# Designing a minibinder against a Dyella carrier domain

The target is a carrier domain-containing protein from Dyella, and the sequence shown may be just one domain of it.

Target sequence: MTTQGTIAKYWIQILKVDSVEPSDDFISLGGNSLSAVQVANRIADDLGVQLDIGEMFNTLEQVTAYCDQLIRERDAGAVPT

Starting minibinder: SNLSPEEYQKLKAQYESAYRFIKKLYKKNKEELKNSKDKEVRKEAKKYIKMSEENMKLSEEALKELESQ

Structure prediction before any mutation:
Amino acid sequence: MTTQGTIAKYWIQILKVDSVEPSDDFISLGGNSLSAVQVANRIADDLGVQLDIGEMFNTLEQVTAYCDQLIRERDAGAVPT
Amino acid sequence: SNLSPEEYQKLKAQYESAYRFIKKLYKKNKEELKNSKDKEVRKEAKKYIKMSEENMKLSEEALKELESQ
């Protein structure tokens, strides 16, 4: 599953919506600071990166790009195997 | 409460970060409402203003609840 698909799943589950498009933004779907913490915790558990929850108040596409950037930075610092 | 000092500070900072972003969204939409004559643009701006106000209030309540622990 792609990063975008993973985040969309969390938004669907936590915000209790039927579906999410890349252009939908978190606040317009009913997101708030409490649900943003919940999503950020899921991302930390499953993807291993800690989002600043302020950045959650963007579109799914923008949040995905931010999350992908964090993953790339983590992987760039990893010791080669 | 079961929060360590470090967990408390992290959660507080997250709510403050959310408040700052939501306040920026609020201000952007207030300016859009001030400057636009387009009926649909104005309707959308009013919607985001209302959502931002509700969210800022929720963030403030969350911070007060956190501080009371």

All structures and outcomes described here come from computation, and none from laboratory measurement.

## The second helix and the target's Ile27

The first mutant changes the binder's Met51 to Leu, and it ranks higher than the starting design. Met51, on the binder's second helix, rests against the target's Ile27 and Ser28. Leucine keeps only the Ile27 contact, and the binder's Asn55 loses a hydrogen bond to the backbone of the target's Gly31. The contacts alone do not explain the gain, though a less flexible hydrophobic side chain may cost less to order against Ile27. The Leu51 design becomes the incumbent, the best so far and the base for further mutations.

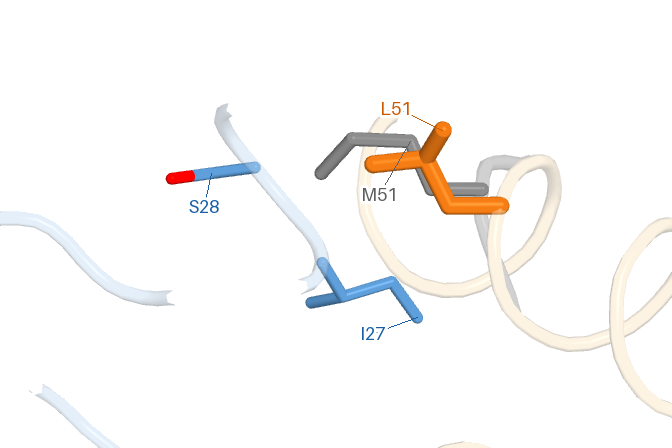
Met51 to Leu beside the target's Ile27 and Ser28, with the old side chain in gray, the new one in orange and target residues in blue. In every panel, a dashed line is a polar contact in that particular model; the text follows the consensus of the predictions, so the two can differ.

One turn along the helix, changing Asn55 to Lys gives a mutant predicted to bind far more weakly. Asn55 fits against the target's Ile27 and Asn32, whereas the lysine mutant cannot be placed on the target with confidence. A long, charged side chain probably suits this close approach less well than a compact, neutral amide. Asn55 stays.

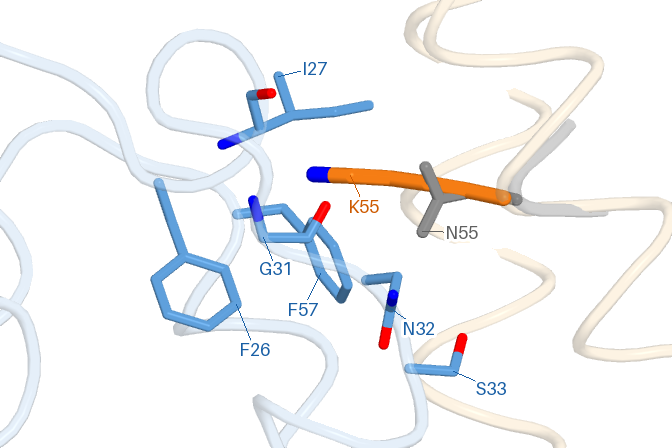
Asn55 to Lys, overlaid on the incumbent's pose, among target residues including Ile27, Gly31, Asn32 and Ser33.

With Tyr48 changed to Asp, the design ranks much lower. The binder's tyrosine lies across the target's Asp25, Ile27 and Ser28 and hydrogen bonds to Asp25. The mutant has no reliable docked structure. Aspartate removes the broad ring and would bring a negative charge near Asp25, and either effect could explain the drop. The incumbent keeps its tyrosine.

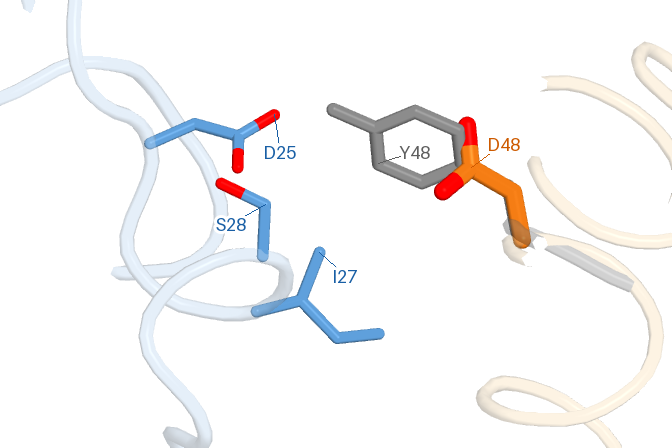
Tyr48 to Asp, superimposed on the incumbent's pose, with the target's Asp25, Ile27 and Ser28.

## The first helix and the target's Val37

On the binder's first helix, Tyr15 to Leu leaves the rank essentially unchanged. Tyrosine covers the target's Ser33, Leu34 and Val37, while leucine reaches only Ser33. Nearby, the binder's Gln14 picks up Val37, and its Ala18 picks up Ser33 and Phe57. Against that, Gln14 loses a hydrogen bond to the backbone of the target's Leu51, and the binder's Phe21 loses touch with Glu55. These gains and losses may roughly cancel, and the mutation is not adopted.

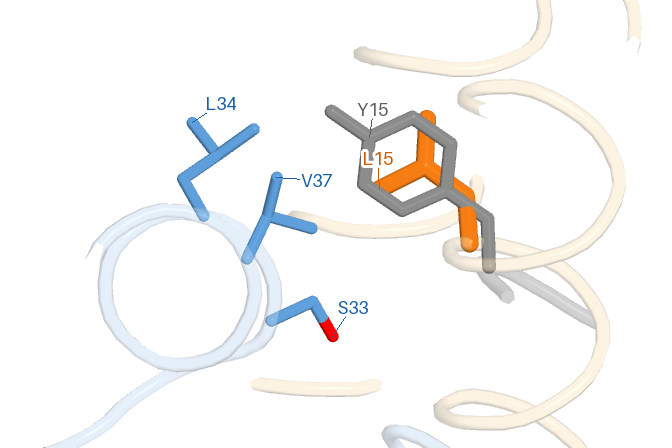
Tyr15 to Leu, facing the target's Ser33, Leu34 and Val37.

Replacing the binder's Leu11 with Glu lowers the rank. Leucine leans on the target's Val37, but glutamate finds no lasting partner, and the contact between the binder's Phe21 and the target's Glu55 also goes. A carboxylate presumably prefers water to the surface of a valine. Leu11 is retained.

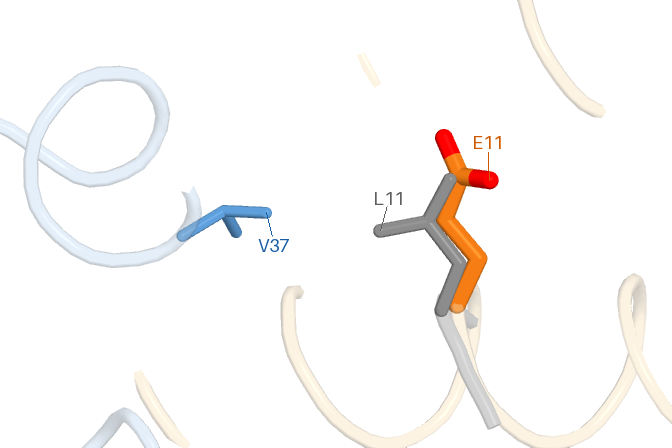
Leu11 to Glu, shown with the target's Val37.

## Around the target's Asn32 and Ile27

The next mutant changes Leu58 to Arg and is predicted to bind much more weakly. Leu58, on the binder's second helix, sits against the target's Asn32, and with arginine the docking becomes uncertain. Although asparagine is polar, its side chain offers a flat face that a compact hydrophobic residue can cover. Arginine may be too long and too strongly hydrated for that job. The incumbent stands.

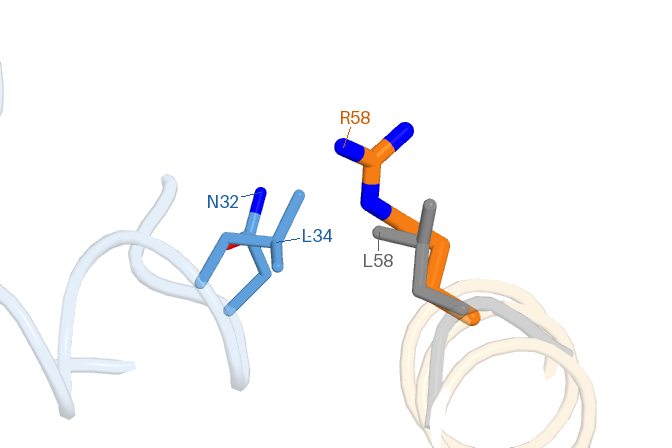
Leu58 to Arg, near the target's Asn32 and Leu34.

When the binder's Leu25 becomes Asp, the rank falls sharply. Leu25 reaches the target's Ile27 from the first helix, joining Tyr48, Leu51 and Asn55 from the second. No dependable complex emerges for the mutant. The likely cost is a charge stripped of water beside a hydrophobic side chain, so Leu25 remains.

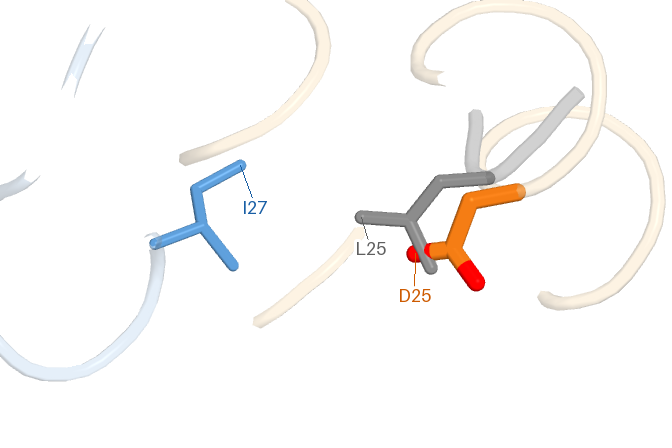
Leu25 to Asp, next to the target's Ile27.

Combining Gln14 to Arg, Ser52 to Trp and Asn55 to Tyr produces a mutant that ranks far lower. In the incumbent, Gln14 contacts the target's Ile53 and hydrogen bonds to the backbone of its Leu51 and Ile53. The binder's Ser52 just grazes Ile27, and Asn55 meets Ile27 and Asn32. All the replacements are larger, so crowding is plausible, but the mutant's placement is uncertain and no single mutation can be blamed. None is kept.

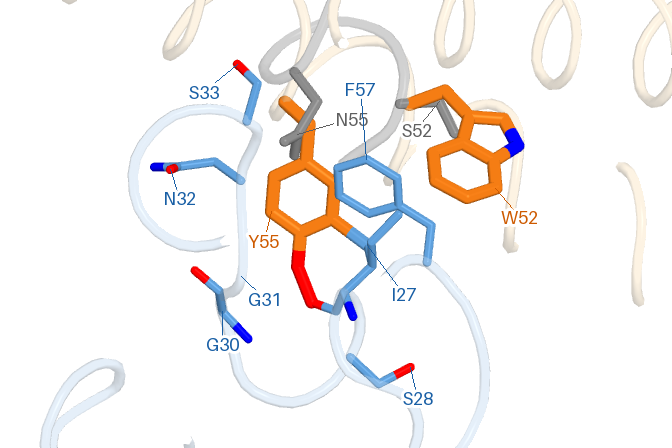
Asn55 to Tyr and Ser52 to Trp, with target residues including Ile27, Gly31, Asn32 and Ser33.

## The first helix and the target's Ile53

Changing the binder's Ala18 to Asp leads to much weaker predicted binding. The alanine methyl group nestles against the target's Ile53, and the aspartate mutant fails to settle into a convincing position. Where a side chain this short makes contact, the helix itself lies close to the target, probably leaving little room for extra atoms or for water around a charge. Ala18 is kept.

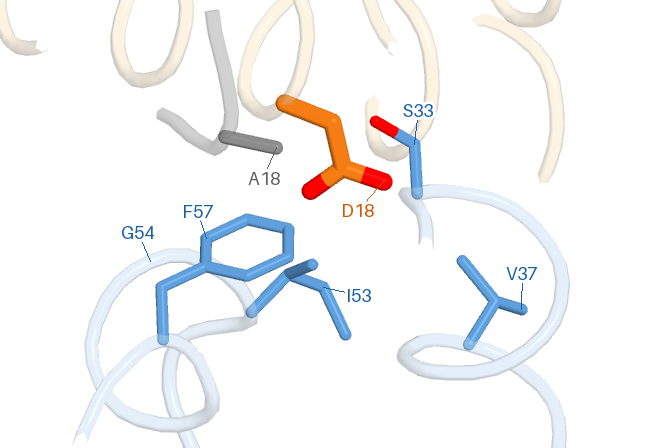
Ala18 to Asp, with the target's Ser33, Val37, Ile53, Gly54 and Phe57.

A mutant carrying Gln14 to Thr, Tyr15 to Met and Ala18 to Tyr ranks far below the incumbent. These mutations remove the glutamine that bonds to the target's backbone, the ring that covers its Ser33, Leu34 and Val37, and the small residue facing its Ile53. The complex cannot be modelled reliably. Tyrosine may be too bulky for position 18, but its effect cannot be separated from the others, and the whole set is dropped.

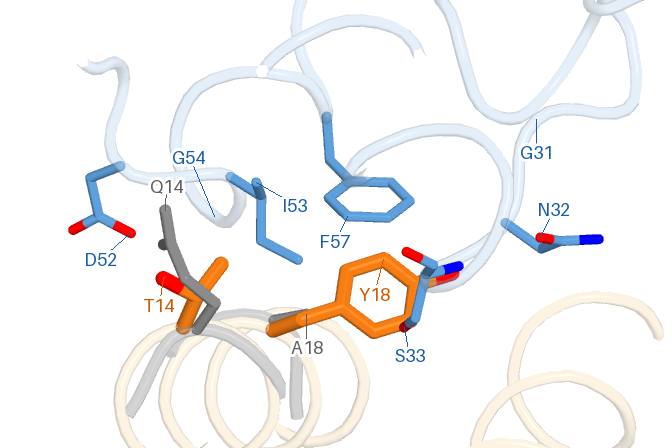
Gln14 to Thr and Ala18 to Tyr, placed on the incumbent's pose, with target residues including Ser33, Asp52, Ile53 and Phe57.

## Side chains facing the target's Ile27, Ile53 and Leu34

Exchanging the binder's Leu51 for Ile lowers the rank. Either isomer touches the target's Ile27, and the differences appear on the other helix. The binder's Leu11 loses Val37, and its Tyr15 loses Ser33. Its Gln14 gives up the hydrogen bond to the backbone of the target's Leu51, while gaining contact with Val37 and a hydrogen bond to Asn41. Isoleucine branches closer to the backbone and may shift how the binder sits, so shape seems to matter here as well as hydrophobicity. Leucine stays.

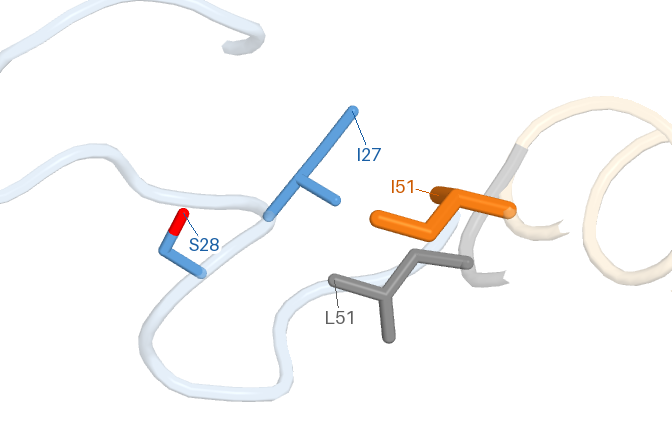
Leu51 to Ile, beside the target's Ile27 and Ser28.

The Gln14 to Val mutant is predicted to bind far more weakly, and its position on the target is left in doubt. The binder's glutamine both rests on the target's Ile53 and bonds to the backbone of its Leu51 and Ile53. Valine is shorter and has no side-chain group for hydrogen bonding, which suggests that this position needs reach and a polar tip. Gln14 is retained.

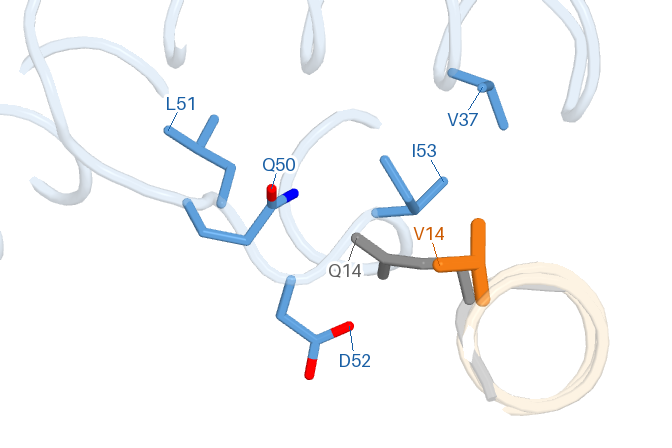
Gln14 to Val, with the target's Val37, Gln50, Leu51, Asp52 and Ile53.

Turning the binder's Tyr15 into Asn sends the rank far down. The tyrosine spans the target's Ser33, Leu34 and Val37, and the asparagine mutant gives no trustworthy docking. Since leucine is tolerated here, the ring itself is not essential. Asparagine more likely offers too little nonpolar surface for this patch, and it is not adopted.

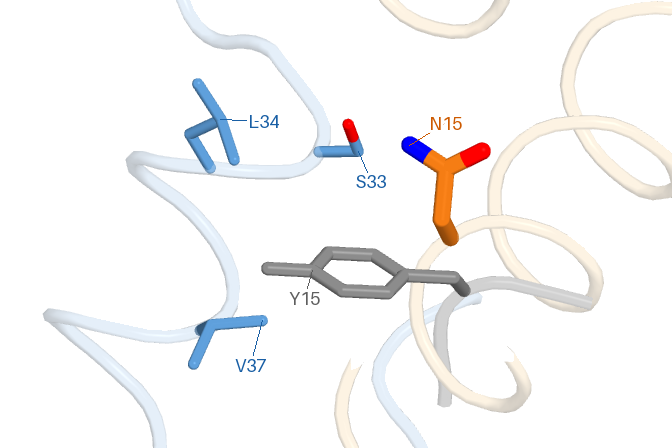
Tyr15 to Asn, opposite the target's Ser33, Leu34 and Val37.

At the same position, Tyr15 to Trp also ranks much lower. Tryptophan has ample nonpolar surface for the target's Ser33, Leu34 and Val37, yet no well-defined complex is predicted. Its fused rings may simply be too wide. Together, the single mutants suggest a size window that admits leucine and tyrosine, and the incumbent keeps Tyr15.

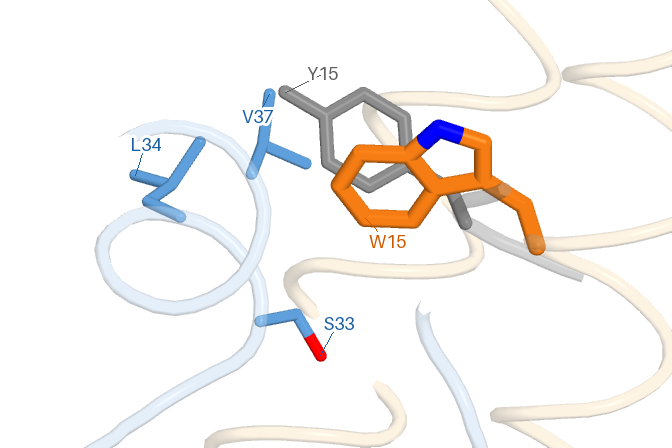
Tyr15 to Trp, shown with the target's Ser33, Leu34 and Val37.

## The target's Ser33 and the edges of the interface

On the binder's second helix, Ser59 to Thr is predicted to bind far more tightly. Serine hydrogen bonds to the target's Ser33. Threonine keeps that bond and also presses against Ser33, while the binder's Asn55 regains its hydrogen bond to the backbone of Gly31. The added methyl group probably fills a small gap and steadies this stretch of the helix without sacrificing the hydroxyl. This mutant, with Leu51 and Thr59, becomes the incumbent.

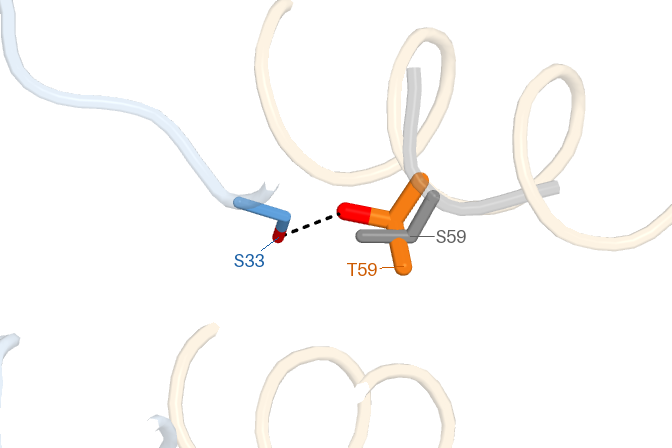
Ser59 to Thr, next to the target's Ser33.

Making Phe21 to Gly, Leu58 to Ile and Ser68 to Ala together raises the rank. The binder's Phe21 lies against the target's Gly54, which the new glycine only brushes. Leu58 touches Asn32 and Leu34 in this incumbent, whereas Ile58 keeps just Asn32. Position 68 has no persistent target contact before or after.

Elsewhere, the binder's Gln14 gains contact with Val37 and a hydrogen bond to Asn41, and its Ser17 gains a hydrogen bond to the backbone of Ile53. Its Lys10 loses both packing and hydrogen bonding with Gln50, and its Leu11 draws back from Val37. The first helix may be settling into a better fit, but no one mutation can take the credit. All three pass into the new incumbent.

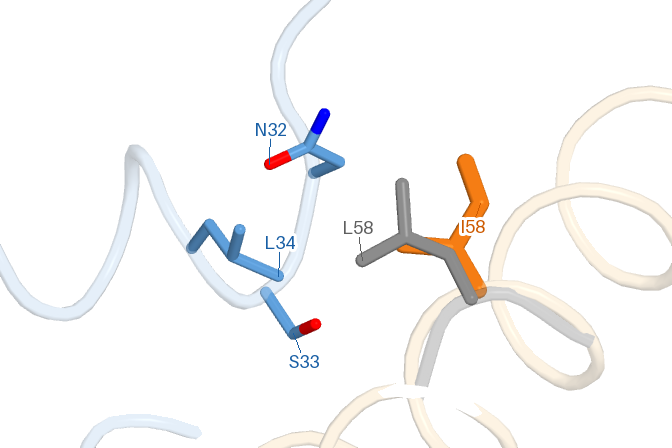
Leu58 to Ile, with the target's Asn32, Ser33 and Leu34.

Changing the binder's Leu11 to Phe gives weaker predicted binding. Leucine now makes only glancing contact with the target's Val37, and the larger ring establishes no stable contact in its place. So small a change in contacts does not readily explain the drop. Leu11 stays, having outranked both a charged and an aromatic replacement.

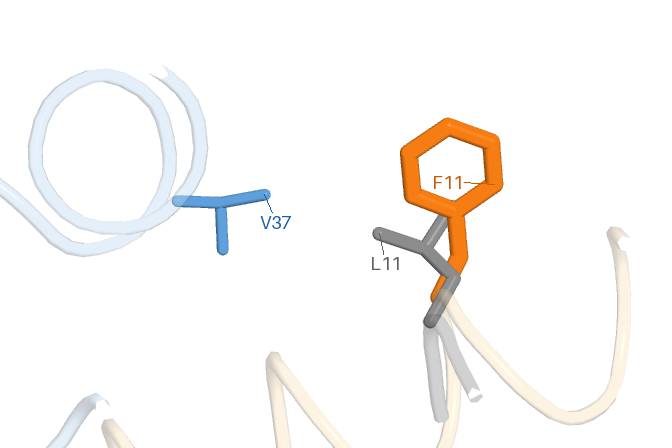
Leu11 to Phe, shown with the target's Val37.

## The interface as a whole

The best design overall carries Phe21 to Gly, Met51 to Leu, Leu58 to Ile, Ser59 to Thr and Ser68 to Ala. It ranks far higher than the start, and its interface is predicted with confidence.

Final minibinder: SNLSPEEYQKLKAQYESAYRGIKKLYKKNKEELKNSKDKEVRKEAKKYIKLSEENMKITEEALKELEAQ

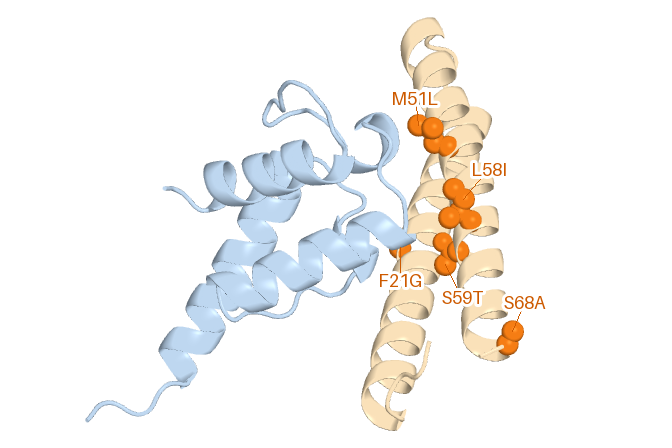
The whole final complex, with the target in pale blue, the binder in pale orange and the side chains that differ from the start as orange spheres.

The predictions favor a hydrophobic cover for the target's Ile27, supplied by the binder's Leu25, Tyr48 and Leu51, with leucine preferred to methionine or isoleucine at 51. Beside it, the target's Gly31, Asn32 and Ser33 suit compact, neutral partners: Asn55 for backbone hydrogen bonds, an aliphatic residue at 58, and Thr59 to combine a hydrogen bond with close packing.

On the first helix, the predictions favor Gln14, which in the final design touches the target's Val37 and Ile53 and bonds to Asn41. They also favor tyrosine or leucine at 15, alanine at 18 against Ile53, and leucine at 11. The binder's Ser17 bonds to the target's Asp52 and nearby backbone, and its Ile22 meets Phe57, though neither is tested by mutation.

The predictions argue against aspartate at binder positions 18, 25 and 48, glutamate at 11, lysine at 55 and arginine at 58. They also disfavor valine at 14, asparagine or tryptophan at 15, and phenylalanine at 11. Overall, they favor uncharged side chains of closely matched size where the helices meet this target.